# Reshaping a minibinder for a DUF4142 domain-containing protein

The starting design is a helical minibinder of 90 residues, modelled against a DUF4142 domain-containing protein from Bacteroidota. All structures and binding outcomes here are computer predictions rather than measurements.

Target sequence: MKNKLIVPLMSLMLSATVLDAQDRTDPVKEANSANEKKSDQKLVNEDDAQFLVKSADARMMDSREGKLALERGTTAAIRNYGSLMVKDQAMLLGKIKQLATNRKISLPADISNDKKEGHDELREKTGEDFDKKFIKMMIIDHERDVKLFKKAVESDDKDISNFAKKYQPMIQSHLDKINAIKG

Starting binder: MLTEEIRKEAAKRIRALIDEFKEEYKGLNPEFMEILDEVEELVDEYKDDENFLDDFWDAVLELMGADKSPKFEFQIKLHDIKEEMLKANE

Predicted starting complex, target first:
Amino acid sequence: MKNKLIVPLMSLMLSATVLDAQDRTDPVKEANSANEKKSDQKLVNEDDAQFLVKSADARMMDSREGKLALERGTTAAIRNYGSLMVKDQAMLLGKIKQLATNRKISLPADISNDKKEGHDELREKTGEDFDKKFIKMMIIDHERDVKLFKKAVESDDKDISNFAKKYQPMIQSHLDKINAIKG
Amino acid sequence: MLTEEIRKEAAKRIRALIDEFKEEYKGLNPEFMEILDEVEELVDEYKDDENFLDDFWDAVLELMGADKSPKFEFQIKLHDIKEEMLKANE
């Protein structure tokens, strides 16, 4: 009696399982994924969705870092700028939420994972090191926001373009103020 | 409007910064290495543009977000070069 052993050759090609659970739990990536599906179905405008998502993420971050600056800024100028960020960024976020809701655009419920880590890096700073890092973060973030709002002024959606047009001067004022603090 | 002399010096300093970060993070951060390669391509794309530093900086801001280190540290130093070269051009 002959026994044949048949051993199938299994190619262990672990498909690069993108078990990137961190990416799947990233609030901004989740919002972008939901909006991409809606844009594929022609339910939302992709550029408008990207503006609202990026701006919501930025407003939440600037408000949190502003709160930290209000608590830790070593000068009145830094603490007053922190208070300004908390107030103005919260107001802008409220308007962004209304625009998104009216368009069925998904917004992130929290800042991106990379922003959380950047916030933690800032939280570890104290004294003048805090002030210096905070100033640099605010300058770069607001330069990015100026470009983002300038692009949104061109939206075919008149509520979005009017929002961007109305508040672009405020974003520019925030940038001018932090540049003046830097000296 | 940047002079040719300032554009050449800016490109030189920006490439030196890219090389510094490539050496520091070699073998440590493959994603960041890819981003640095893309920034180097942007230097080549914009270096002869009369608005080189502003247009290049806008492209960098679009390429990478406000992230944690090392991207943020790189962006700070790149922004410092931009400011220094714009001031030298005055």

The binder meets the target with its third and fourth helices and the loop between them. From helix 3, Trp57, Asp58, Leu61 and Met64 face the target's Ile140, Glu143, Arg144 and Lys147. The loop reaches target Asp114, Glu117 and Glu121. Helix 4 lies against target Lys133, Lys136 and Met137 and forms salt bridges to Lys136 and Lys182.

Each variant carries one or more swaps in the binder and is compared with the template, the best design up to that point.

## L61H

Binder Leu61, in helix 3, packs against target Glu143 and Arg144. Replacing it with histidine decreases predicted affinity.

His61 keeps only the Arg144 contact, and binder Met64 loses its backbone hydrogen bond to that arginine. Long charged side chains have hydrocarbon stems, which leucine probably covers better than a flat, polar ring does.

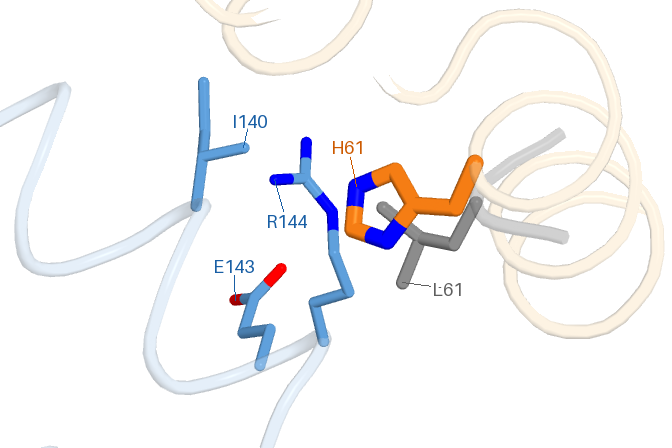
L61H beside target Ile140, Glu143 and Arg144, with the old side chain gray, the new one orange and target residues blue. Only one of the repeated predictions is pictured each time, with dashes for its possible hydrogen bonds; the description keeps to bonds found in a majority of the models.

## D67E, F72A and Q75H

Binder Asp67, in the loop, touches target Asp114. In helix 4, Phe72 rests on target Lys133 and Met137, and Gln75 hydrogen-bonds to Arg144. Modelling places the triple swap below the template.

The binder shifts. Glu67 meets target Lys29, His75 touches Ile140 and keeps the Arg144 bond, and Ala72 only grazes Glu121. The loop also loses the salt bridge from Lys68 to target Glu117, although Lys71 takes it over. Removing the large ring at 72 may be costly, but the three effects cannot be separated.

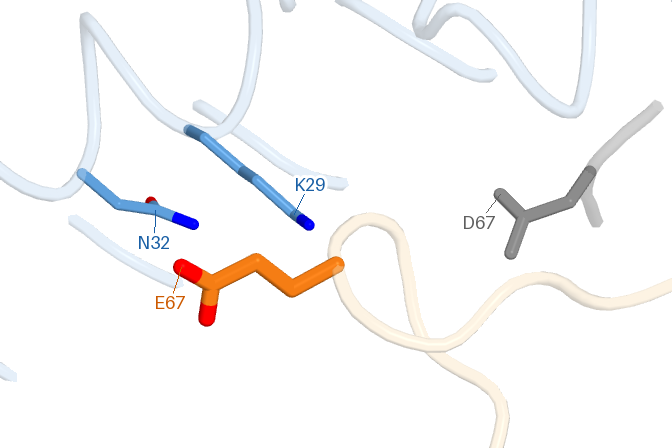
D67E near target Lys29 and Asn32, with the old binder laid onto the new pose.

## M64L

Binder Met64, in helix 3, hydrogen-bonds to target Arg144 through the backbone. The M64L variant is predicted to bind about as well as the template.

Leu64 makes only faint contact with Arg144, suggesting that the bond contributes little. The template stays.

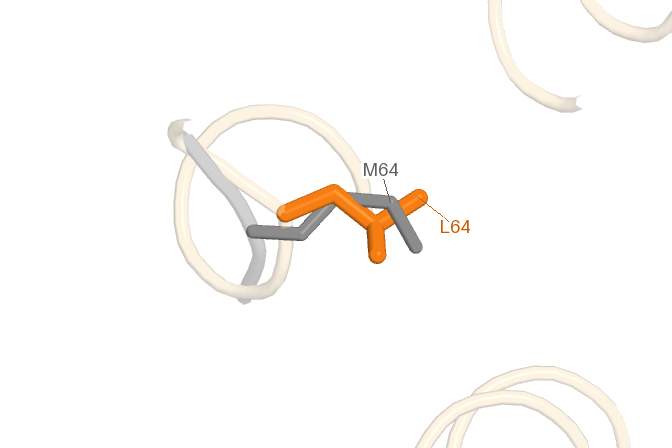
M64L, with no target residue close enough to be drawn.

## Q75E

Binder Gln75 hydrogen-bonds to target Arg144. Carrying Q75E, the modelled complex appears as stable as the template.

Glu75 forms a salt bridge with Arg144, and both it and binder Phe72 now touch target Ile140. The cost of drawing a charge out of water may cancel these gains. The swap is not kept.

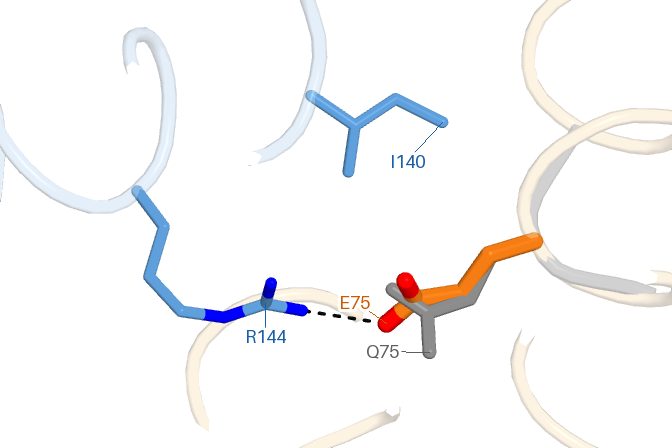
Q75E beside target Ile140 and Arg144.

## E83P

Binder Glu83, late in helix 4, pairs with target Lys182. When proline takes its place, predicted affinity holds.

Pro83 has no lasting target contact, and the bridge from binder Asp80 to target Lys136 also disappears. Both charge pairs therefore seem dispensable. Glu83 remains in the template.

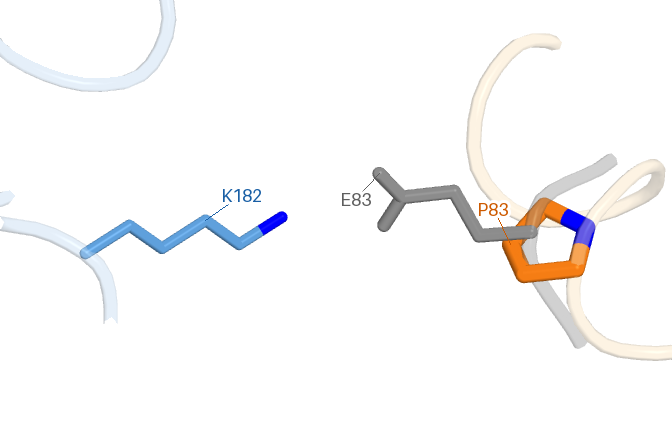
E83P near target Lys182.

## M64F

Binder Met64, with its backbone bond to target Arg144, now becomes phenylalanine. Predicted affinity increases, and this variant becomes the template.

Phe64 itself scarcely meets Arg144, but the binder shifts. Its Glu31 pairs with target Lys29, Leu61 reaches Lys147, and Ser69 settles against Asp114, while loop contacts from Lys68 to Glu117 and Ser69 to Glu121 are lost. The benefit probably comes from this repositioning.

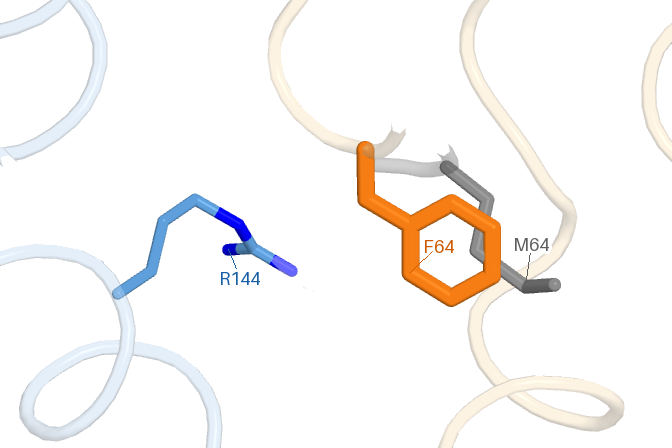
M64F beside target Arg144.

## D58G

Binder Asp58, in helix 3, lies against target Lys147. The calculation places D58G level with the template.

Gly58 hardly reaches the lysine, and binder Lys71 stops packing on target Glu117. Neither contact seems essential here. The template is unchanged.

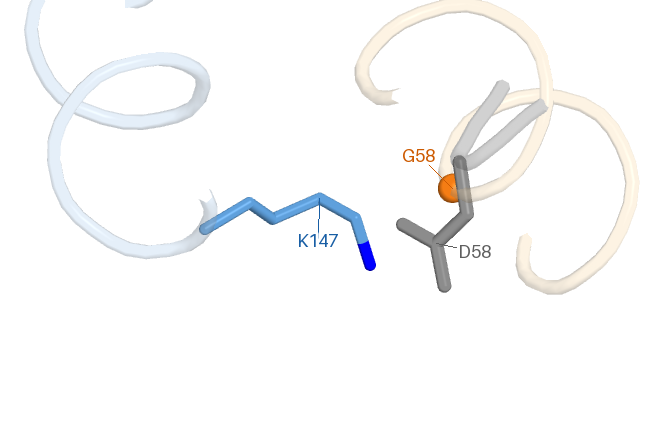
D58G near target Lys147.

## W57R

Binder Trp57, in helix 3, packs on target Ile140 and hydrogen-bonds to Glu143. The W57R variant is predicted to bind far worse.

Arg57 forms a salt bridge with Glu143 but leaves Ile140, and loop contacts with target Asp114 and Glu117 fall away. Tryptophan offers both a broad nonpolar face and a hydrogen-bond donor, and arginine apparently replaces only the polar function.

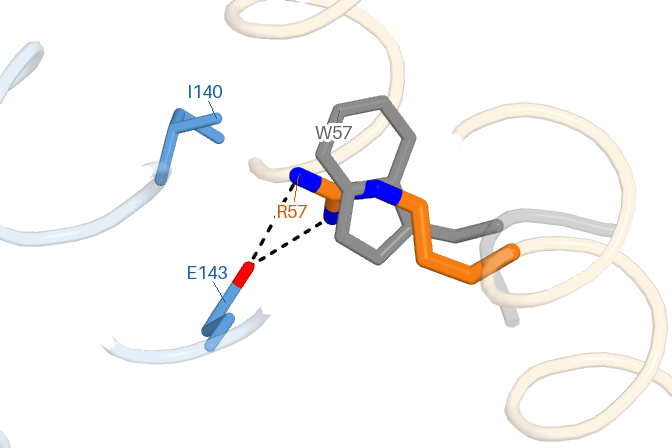
W57R beside target Ile140 and Glu143.

## G65I

Binder Gly65, in helix 3, makes only a glancing contact with target Lys54. Carrying G65I, the modelled complex appears more stable, and the swap joins the template.

Ile65 packs against target Arg144, Lys147 and Leu148 and makes a backbone hydrogen bond to Lys54. Binder Glu62 gains target Lys151 and Phe72 gains Ile140, though Asp58 stops packing on Lys147. The branched side chain likely fills a nonpolar space that glycine leaves empty.

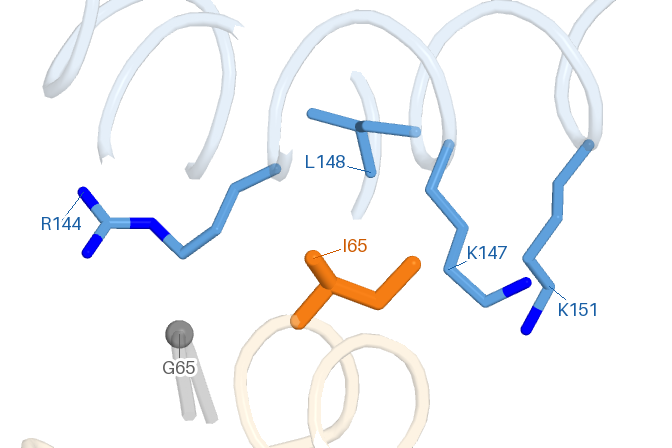
G65I among target Arg144, Lys147, Leu148 and Lys151.

## L28Q

Binder Leu28, in an earlier loop, just brushes target Gln22. With glutamine there, predicted affinity holds.

Gln28 finds no steady partner, so this position seems peripheral. The template keeps leucine.

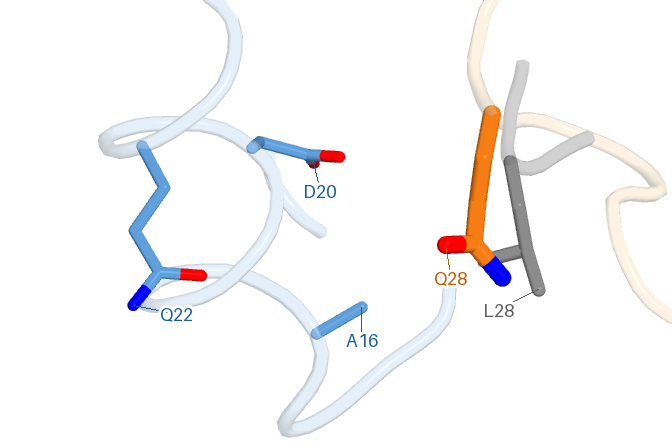
L28Q near target Ala16, Asp20 and Gln22.

## I76F

Binder Ile76, in helix 4, packs against target Lys136. Swapping it for phenylalanine sharply decreases predicted affinity.

Phe76 lies on target Ile140 instead, and binder Phe72 loses its contacts with Ile140 and Asp141. The larger ring probably crowds its neighbour off that surface.

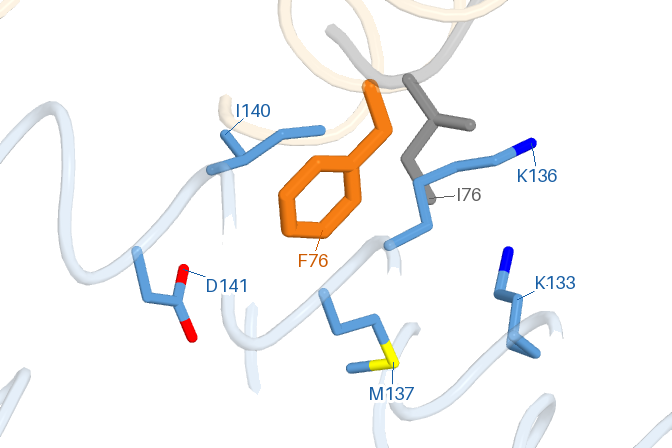
I76F among target Lys133, Lys136, Met137, Ile140 and Asp141.

## D58A, S69I and Q75Y

In the template, binder Asp58 pairs with target Lys147, Ser69 hydrogen-bonds to Asp114, and Gln75 touches Ile140 while bonding to Arg144. Modelling places the three swaps together far below the template.

Ala58 and Ile69 have no lasting contacts, and Tyr75 only skims target Ile140. Binder Asp67 gains a bridge to target Lys54, but Glu31 loses its bridge to Lys29. Since glycine at 58 is tolerated in an earlier template, suspicion falls more on 69 and 75, though neither swap is tested alone.

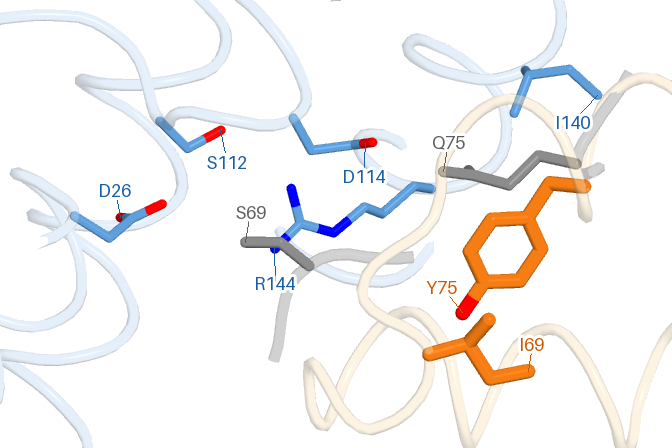
Q75Y and S69I near target Asp26, Ser112, Asp114, Ile140 and Arg144.

## L61F

Binder Leu61 now spans target Glu143, Arg144 and Lys147. The L61F variant is expected to bind far worse.

Phe61 keeps Arg144 and Lys147 but loses Glu143. Binder Glu62 also parts from target Lys147, and Ile65 from Arg144. Histidine and phenylalanine differ in polarity yet both give up Glu143, so ring shape is the likely problem.

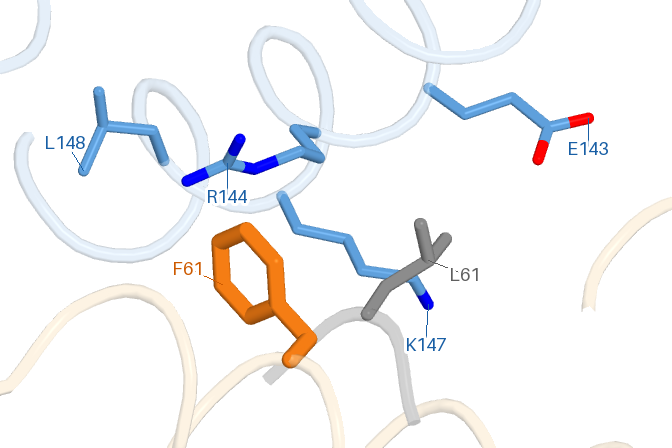
L61F among target Glu143, Arg144, Lys147 and Leu148.

## F64M, F72H and Q75R

Binder Phe64 rests on target Arg144, and Phe72 on target Met61, Met137, Ile140 and Asp141. Binder Gln75 touches Ile140 and bonds to Arg144. Carrying all three swaps, the modelled complex appears more stable and becomes the template.

The restored Met64 still packs on target Arg144. His72 touches Gly118 and Met137, hydrogen-bonds to Lys133 and makes a backbone bond to Asp114, while Arg75 forms a salt bridge with Asp114. Binder Asp67 gains target Lys54 and Ile76 gains Met137, but Glu62 leaves Lys151. The polar network around Asp114 may explain the improvement, although no single swap can take the credit.

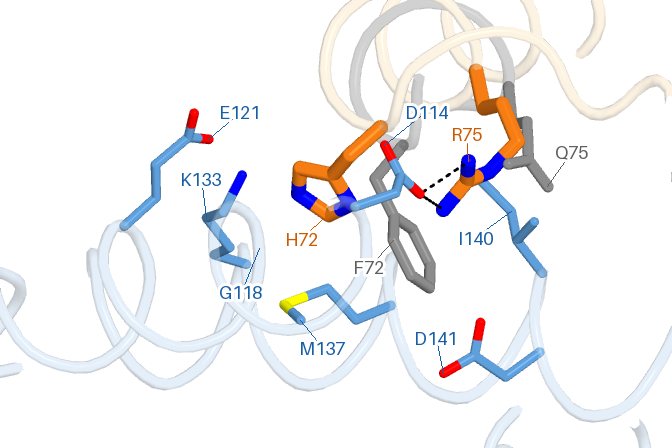
F72H and Q75R among target Asp114, Gly118, Glu121, Lys133, Met137, Ile140 and Asp141.

## I65G

Binder Ile65 packs against target Lys147 and Leu148. When it returns to glycine, predicted affinity falls steeply.

Gly65 barely reaches target Arg144, and the binder adopts a different pose. Together with G65I, this suggests that the isoleucine helps hold helix 3 in place.

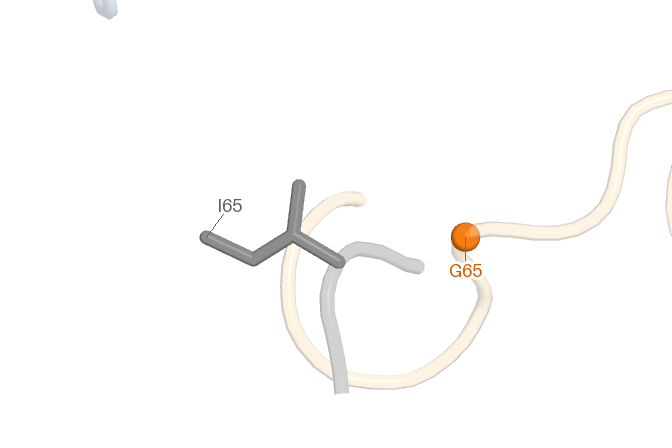
I65G with the old binder laid onto the new pose, and no target residue close enough to be drawn.

## What the target wants from a binder

The best design is the template produced by F64M, F72H and Q75R. It differs from the start by G65I, F72H and Q75R, and is predicted to bind far better, with a confidently modelled interface.

Final binder: MLTEEIRKEAAKRIRALIDEFKEEYKGLNPEFMEILDEVEELVDEYKDDENFLDDFWDAVLELMIADKSPKHEFRIKLHDIKEEMLKANE

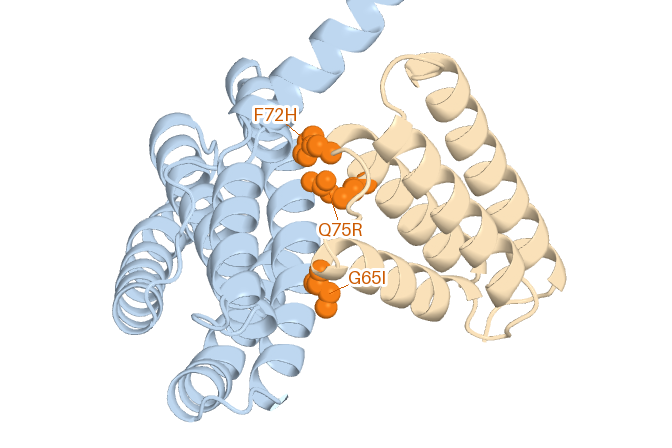
The final complex, with the target pale blue, the binder pale orange and side chains that differ from the start as orange spheres.

The predictions favor nonpolar packing along the target helix running from Lys133 to Leu148. On the binder, this means tryptophan at 57 to cover Ile140 and bond to Glu143, leucine at 61, isoleucine at 65 against Lys147 and Leu148, and isoleucine at 76 against Lys136 and Met137. Histidine at 72 and arginine at 75, tested together with methionine at 64, suit the polar region around target Asp114.

Binder positions 28, 58 and 83 tolerate the single swaps tried, and an added salt bridge is no guarantee of better predicted binding. The models argue against rings at 61, phenylalanine at 76, arginine at 57 and glycine at 65.